Our target is a GLUG domain-containing protein from Bacillales: MNKDQNNISSIGGLVGKLNGGKIVNCSVEGTININGSATNVGSLVGSMDGGEIENSTANMKITILEDSVFSELKIVLEQINKVSERQDLIRLVDDMENSVGKPSFKEKYIAFVSNASAHSTLLSPFFSKLIEYIS

Our starting nanobody, numbered straight along its chain, is: QVQLQESGGGLVQPGGSLRLSCAASGLTVSGHKVSWYRQAPGKERELVATTSTSGSSTQYADSVKGRFTISRDNAKNTVSLQMNSLKPEDTAVYYCNLLDLRGYLLHEYWGQGTQVTVSS

Predicted starting complex, target first:
């Protein structure tokens, strides 16, 4: 049994978690952008362990913004002190990201690792994740 | 020495089925990204199906989704492609591909290919 299943975040358009009380005659409309993962997501209430909801509505657009290997990689590349080298490598990361879903991704990966070889220890957590995009 | 050997190709009527197999030697299919590609005459080689390095996810070309199934058999050290409801458009040479990542260096292995012909 995995204890991590009990680390739940609750996100709702009006209330994330309702443990009691009342939501009455409420109306909410808008957009929820979630950066990362969430477990209990609702237009009005994310999770409810008690209380009442009466005569209330929600019209929400819920968008989950995925962490990307490419954004994480660019953050790590900021540790490279030489500005021109850092900028060149970031450009190559953008080239890979723009090639996702295309056969050209493999060529962009090879170009990146060829230019990043001096930093292979720093970048070692990323190589196995990146090859998953080769198609 | 790593080698990939495809088998199971042949001539089949539209609506028929074939099962392709890719046998690996020199390394295990477990822990590696293994894919099936195909190339029809006069066309570029295209991805058909792939498994992730962990084996936990699979991806398919839109043209074969729902008809083809990729599977891995770690005990036999093989990757298979079950092809159902075959169409003339599926006629191609099918290639097994394996990616072996050593550090940052990518080693790519290809089989010799097996011909699949779908003809009425």
């Amino acid at each position: 049994m995995n204890k991590d299943q009990n680390n739940i975040s609750s996100i709702g358009g009006l209330v994330g978690k309702l443990n009691g009380g009342k939501i009455v005659n409420c109306s909410v409309e808008g957009t929820i952008n979630i950066n990362g993962s969430a477990t209990n997501v609702g237009s009005l209430v994310g999770s409810m362990d008690g209380g009442e909801i009466e005569n209330s509505t929600a019209n929400m657009k819920i968008t989950i913004l995925e962490d990307s290997v490419f954004s994480e990689l660019k953050i790590v590349l900021e540790q490279i002190n030489k500005v021109s080298e850092r900028q060149d490598l970031i450009r190559l990361v953008d080239d890979m990201e723009n090639s996702v879903g295309k056969p050209s991704f493999k060529e962009k990966y090879i170009a990146f690792v060829s230019n990043a070889s001096a930093h292979s220890t720093l970048l070692s957590p990323f190589f196995s994740k990146l090859i998953e995009y080769i198609s | 020495q790593v080698q990939l050997q495809e088998s199971g190709g042949g001539l089949v009527q539209p609506g028929g089925s074939l099962r392709l197999s890719c046998a690996a030697s020199g390394l295990t299919v477990s822990g590696h990204k293994v894919s099936w590609y195909r190339q029809a005459p006069g066309k570029e080689r295209e991805l058909v199906a792939t498994t992730s390095t962990s084996g936990s996810s699979t991806q398919y070309a839109d043209s074969v989704k729902g008809r083809f199934t990729i599977s891995r058999d770690n005990a036999k050290n093989t990757v298979s492609l079950q092809m159902n409801s075959l169409k003339p458009e599926d006629t191609a040479v099918y290639y097994c591909n394996l990616l072996d990542l050593r550090g940052y260096l990518l080693h790519e292995y290809w089989g010799q290919g097996t011909q699949v012909t779908v003809s009425s």

Every structure and binding outcome here comes from computation, not measurement.

## Round 1: L106H

We begin in the binder's CDR3, where Leu106 rests against the target's Tyr109. Looking at L106H, the predicted verdict is strongly unfavorable, and no reliable pose emerges. Polar histidine is probably a poor substitute at this hydrophobic contact. The starting design remains the parent, our best so far.

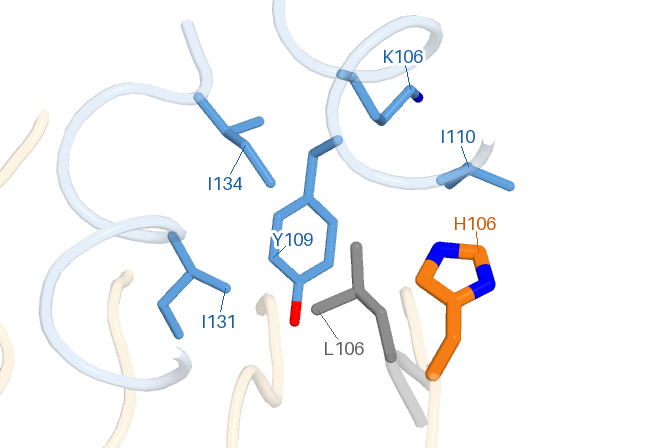
L106H overlaid on the parent's pose, with the old side chain gray, the new one orange, and target Lys106, Tyr109, Ile110, Ile131 and Ile134 blue. These views use one predicted model apiece and draw its polar contacts as dashes; the text counts only contacts that most of the models share.

## Round 2: Y104R

Nearby, Tyr104 lies across target Val113, Ser117, Ser120 and Phe127, and its backbone hydrogen-bonds to target Tyr109. With Y104R in place, predicted binding is far weaker than the parent's. The complex has no convincing arrangement, perhaps because this uncharged patch accommodates a charge poorly.

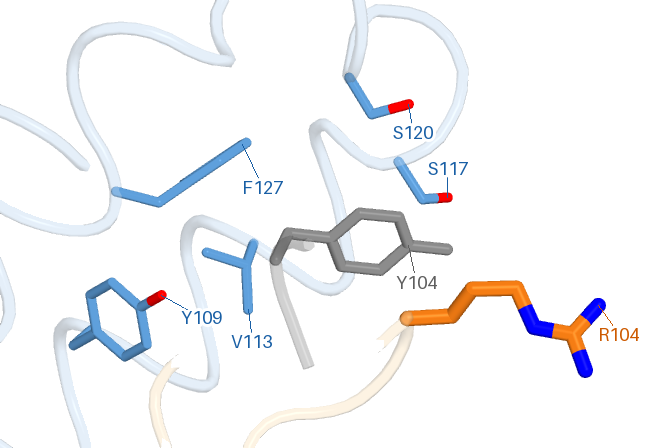
Y104R overlaid near target Tyr109, Val113, Ser117, Ser120 and Phe127.

## Round 3: S52M, Y104Q, L106Y, E108W

Now the binder's Tyr104 and Leu106 change along with CDR2's Ser52, which grazes target Glu132, and CDR3's Glu108, which forms a salt bridge with target Lys106. For this variant, predicted binding strength shrinks sharply. We get no trustworthy pose and cannot single out any one mutation.

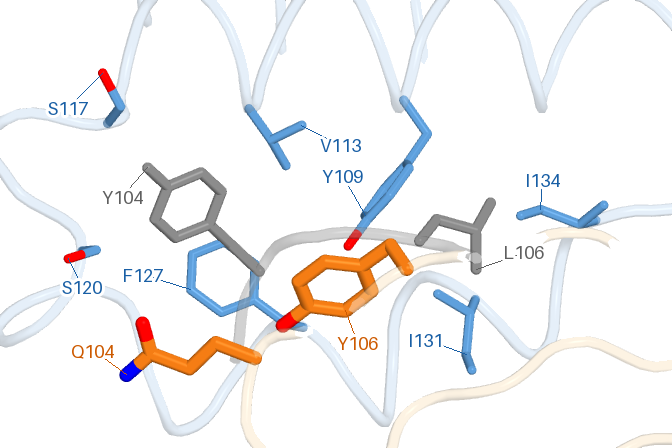
Y104Q and L106Y overlaid near target residues including Tyr109, Val113, Phe127 and Ile131.

## Round 4: T51S, L101V, Y104S, L105I

Here we shorten Tyr104 and its CDR3 neighbor Leu101, which touches target Phe127, Ser128 and Ile131. Thr51 in CDR2 and Leu105 in CDR3 have no lasting contacts. The computed verdict on these four mutations is favorable, and all pass into the new parent.

Val101 keeps target Phe127 and Ile131, Ser104 touches only Ser117, and binder positions 51 and 105 stay uninvolved. The binder's Lys33 loses its salt bridge to Glu132, but it and Leu99 gain contacts with target Ile131. A slimmer loop may seat better, though we cannot apportion the credit.

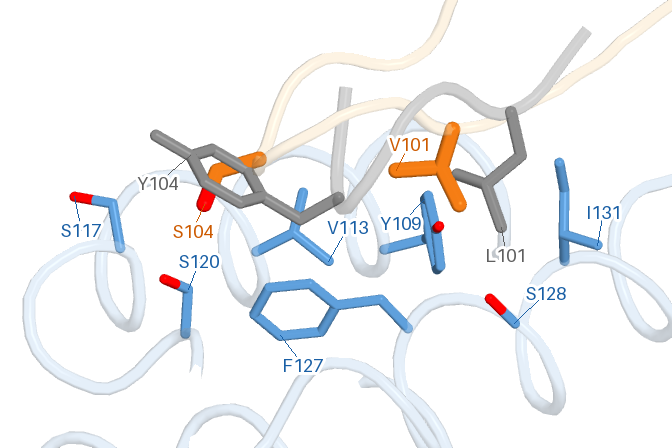
Y104S and L101V with target residues including Ser117, Phe127, Ser128 and Ile131.

## Round 5: K33R, S52H, V101M, L106I

CDR1's Lys33 hydrogen-bonds to the target backbone at Ile131, Glu132 and Ile134. The binder's Ser52 brushes Glu132, Val101 meets Phe127 and Ile131, and Leu106 nestles among target Lys106, Tyr109, Ile110, Ile131 and Ile134. With all four mutated, modelled binding is much weaker than the parent's. Crowding is plausible, but without a dependable pose the cause stays open.

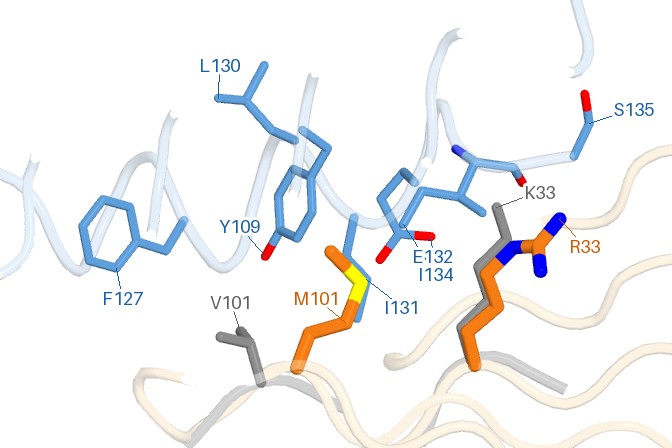
K33R and V101M overlaid near target residues including Phe127, Ile131, Glu132 and Ile134.

## Round 6: S104G

Next we remove the side chain of CDR3's Ser104, which touches target Ser117. For the S104G variant, predicted binding strength grows, and it becomes the parent. The backbone hydrogen bond to target Tyr109 returns. Glycine's flexibility probably lets the loop settle more comfortably against the helix.

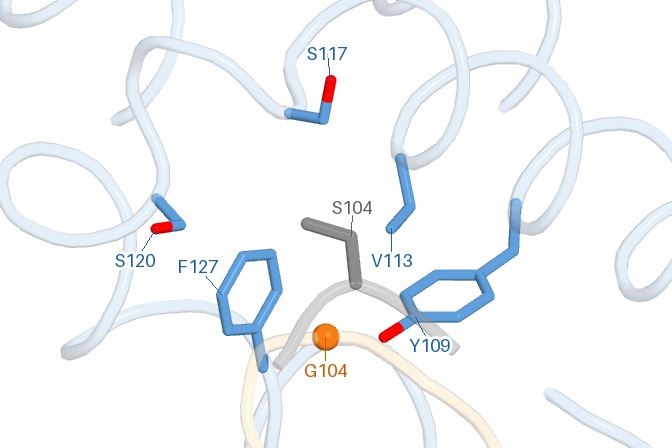
S104G with target Tyr109, Val113, Ser117, Ser120 and Phe127.

## Round 7: G104F

The binder's Gly104, with its backbone bond to Tyr109, now receives an aromatic ring. Looking at G104F, the predicted verdict is heavily unfavorable. Phenylalanine covers target Val113, Ser117, Ser120 and Phe127, as tyrosine does, but the backbone bond goes, and binder Leu106 loses target Lys106. The ring may hold the loop out of position despite touching more surface.

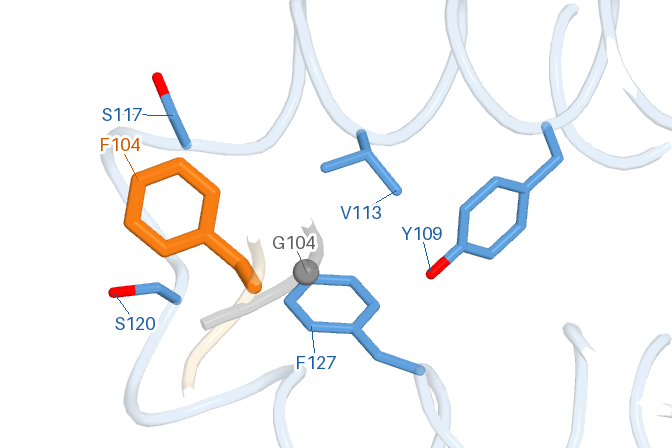
G104F with target Tyr109, Val113, Ser117, Ser120 and Phe127.

## Round 8: G104D

What about a short acidic side chain in place of that same glycine? With G104D, computed binding is far weaker than the parent's. Aspartate touches target Ser117 without the bond to Tyr109, and binder Val101 loses Ile131. Both the charge and the lost flexibility may contribute.

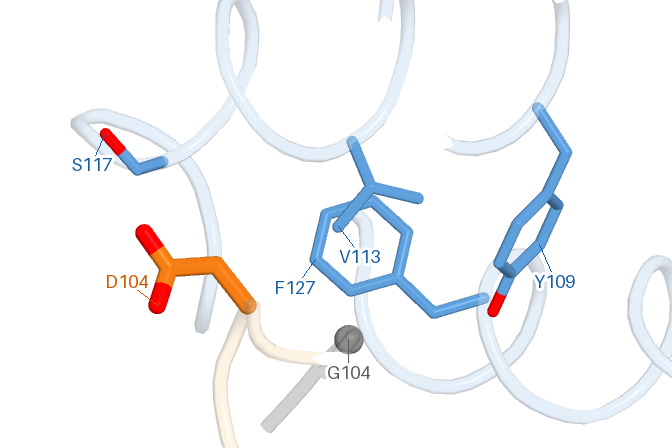
G104D with target Tyr109, Val113, Ser117 and Phe127.

## Round 9: K33W

Back in CDR1, Lys33 leans on target Glu132 and bonds to the surrounding backbone. For the K33W variant, expected binding strength falls steeply, with no well-defined pose. Tryptophan may simply be too bulky to fit beside the end of the target chain.

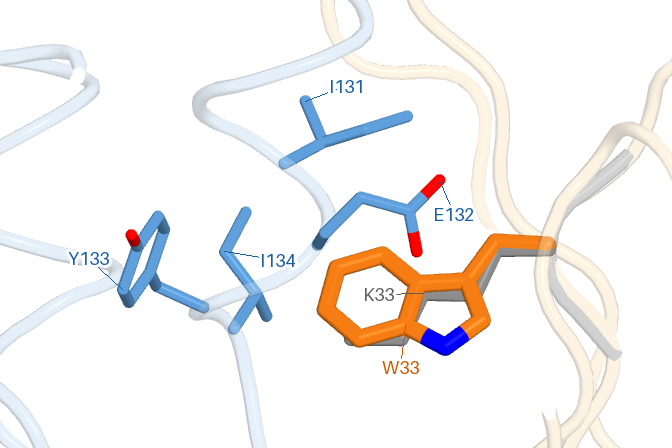
K33W overlaid near target Ile131, Glu132, Tyr133 and Ile134.

## Round 10: L106M

CDR3's Leu106 currently contacts target Lys106, Tyr109, Ile110 and Ile134. Looking at L106M, the modelled verdict is very unfavorable. Methionine keeps only Tyr109 and Ile110, and binder Gly104 loses its backbone bond. This suggests that leucine's branched shape matters as well as its hydrophobicity.

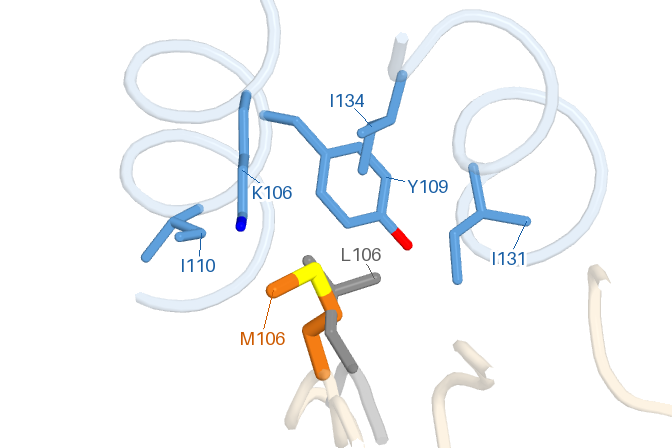
L106M with target Lys106, Tyr109, Ile110, Ile131 and Ile134.

## Round 11: K33V

We return to the binder's Lys33, exchanging its hydrogen bonds to the target backbone for a small nonpolar side chain. With K33V in place, predicted binding is stronger than the parent's, and we carry it forward.

Valine sits against target Ile131 and Ile134, and the pose shifts. The binder's Ser35 and Tyr37 now hydrogen-bond to target Lys106, and framework Leu47 meets Pro103. Some contacts go, including binder Thr53's backbone bond to Glu132. The gain probably reflects both a compact hydrophobic fit and the new seating.

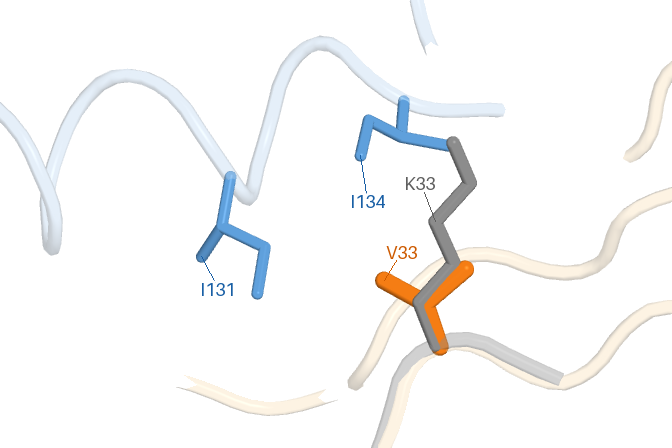
K33V with target Ile131 and Ile134, the old binder overlaid on the new pose.

## Round 12: L99K

In this parent, CDR3's Leu99 lies against target Tyr109, Ile110 and Ile131. For the L99K variant, predicted binding strength shrinks. Lysine reaches Ile131 and Ile134, the pose moves, and binder Ser35 and Tyr37 lose their bonds to target Lys106. A charge in this hydrophobic patch likely unsettles the arrangement, so leucine stays.

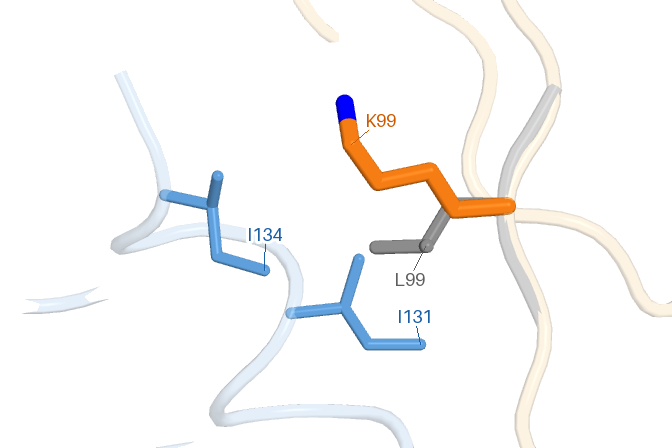
L99K with target Ile131 and Ile134, the old binder overlaid on the new pose.

## Round 13: S52E

CDR2's Ser52 now just skims target Ile134 and Ser135. Looking at S52E, the computed verdict is strongly unfavorable. No pose is reliable, so we can only suspect that a longer, charged side chain fits badly at the target's chain end.

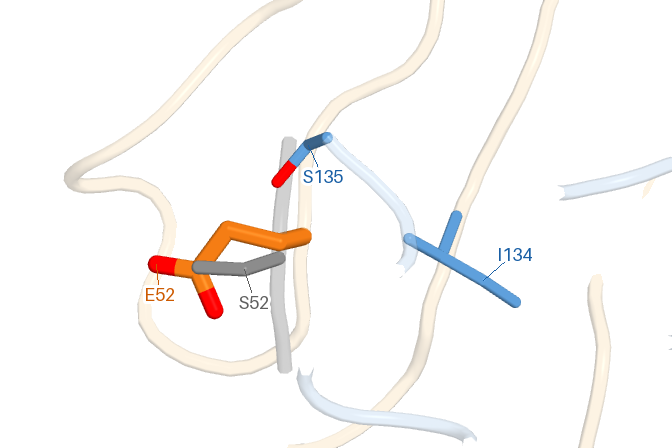
S52E with target Ile134 and Ser135.

## Round 14: E108F

CDR3's Glu108 makes only glancing contact with target Lys106 and Ile110. With E108F in place, expected binding is much weaker than the parent's, and the docking is uncertain. Such light contacts don't explain the loss, though the negative charge may help near that lysine.

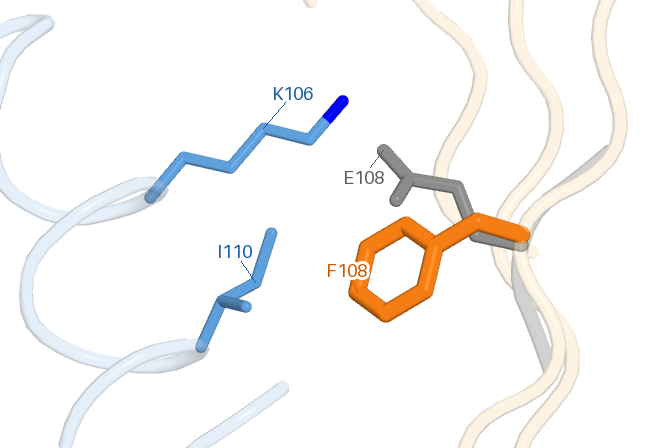
E108F overlaid near target Lys106 and Ile110.

## Round 15: S52V

We revisit binder Ser52, at the edge of target Ile134 and Ser135. For the S52V variant, modelled binding strength drops sharply. Valine presses against both residues, but binder Thr50 loses Ser135 and Thr53 loses its hold on Glu132. Extra bulk here seems to cost the neighbors their contacts.

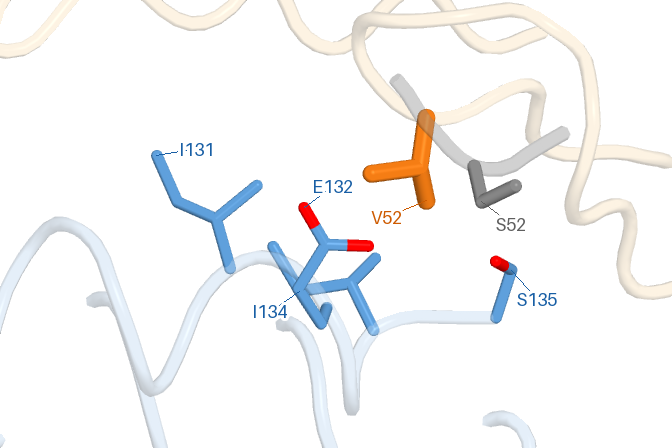
S52V with target Ile131, Glu132, Ile134 and Ser135.

## Round 16: D100T

CDR3's Asp100 only brushes target Ile131. Looking at D100T, the predicted verdict is neutral, and we keep the parent. Threonine is just as peripheral, although binder Thr50 gains a backbone bond to Ser135. Neither side chain appears to contribute much directly.

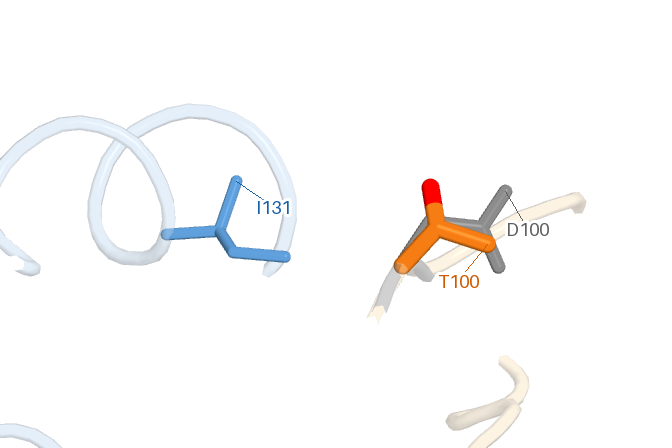
D100T with target Ile131.

## Round 17: V33K, V101L, G103D, G104Y

Here three starting residues return, together with an aspartate in CDR3. The binder's two valines cover target Phe127, Ile131 and Ile134, while Gly103 grazes Ser124 and Gly104 skims Ser120, Ser124 and Phe127. With these mutations in place, predicted binding is far weaker than the parent's.

Lys33 regains its bonds to the target backbone, Tyr104 bonds to Ser120, and Asp103 finds no steady partner. The pose shifts, and binder Ser35, Tyr37 and Leu47 lose their contacts with target Lys106 and Pro103. That looks like round 11 undone, though any of the four may contribute.

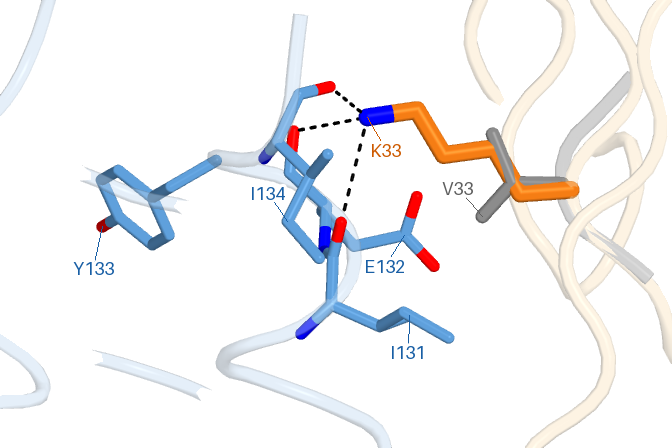
V33K with target Ile131, Glu132, Tyr133 and Ile134, the old binder overlaid on the new pose.

## Round 18: S35T, D100Y, G103D, G104N

CDR1's Ser35, bonded to target Lys106, changes alongside CDR3's lightly engaged Asp100, Gly103 and Gly104. For this variant, computed binding strength shrinks greatly. Yet Thr35 keeps the bond, Asn104 bonds to target Ser124, and binder Glu108 gains a salt bridge to Lys106. The contacts don't explain the result; replacing both glycines may strain the loop.

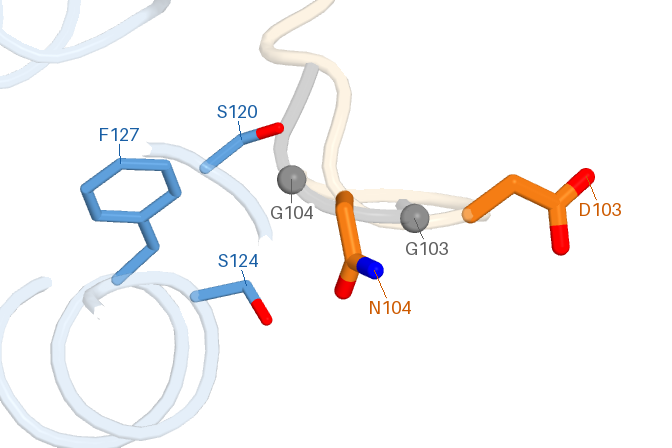
G104N and G103D with target Ser120, Ser124 and Phe127.

## What this target wants

Our best design comes from round 11. It carries K33V, T51S, L101V, Y104G and L105I, has a confidently modelled interface, and is predicted to bind far better than the start.

Its sequence is: QVQLQESGGGLVQPGGSLRLSCAASGLTVSGHVVSWYRQAPGKERELVATSSTSGSSTQYADSVKGRFTISRDNAKNTVSLQMNSLKPEDTAVYYCNLLDVRGGILHEYWGQGTQVTVSS

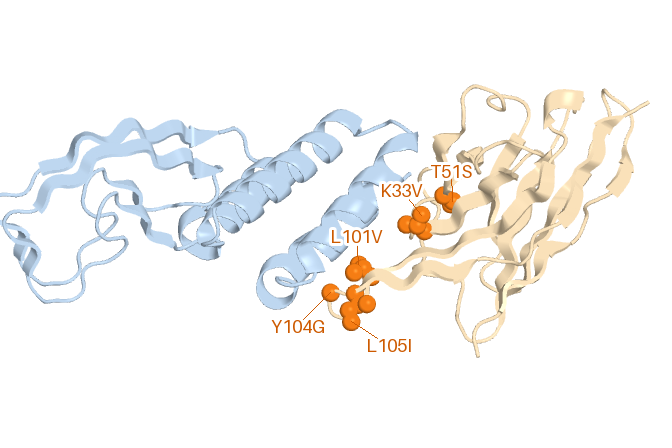
The final complex, with the target pale blue, the binder pale orange, and side chains that differ from the start as orange spheres.

The predictions favor a core of branched hydrophobic side chains. The binder's Val33 and Val101 cover target Phe127, Ile131 and Ile134, while Leu99 and Leu106 share Tyr109 and Ile110. Around that core, they favor polar partners: binder Ser35, Tyr37 and Asn97 hydrogen-bond to target Lys106, Thr53 to Glu132, and Gln59 to the backbone of Gly101. The binder's Leu47 and Thr50 complete the rim against Pro103 and Ser135.

They also favor keeping the binder small at two sites, with serine at 52 and glycine at 104, and retaining Glu108, while position 100 tolerates threonine. They disfavor long or bulky residues at 33, bulk or charge at 52 and 104, lysine at 99, and even methionine for leucine at 106. Above all, a side chain that touches more of the target can still lower predicted binding, so we judge each mutation by what happens to its neighbors too.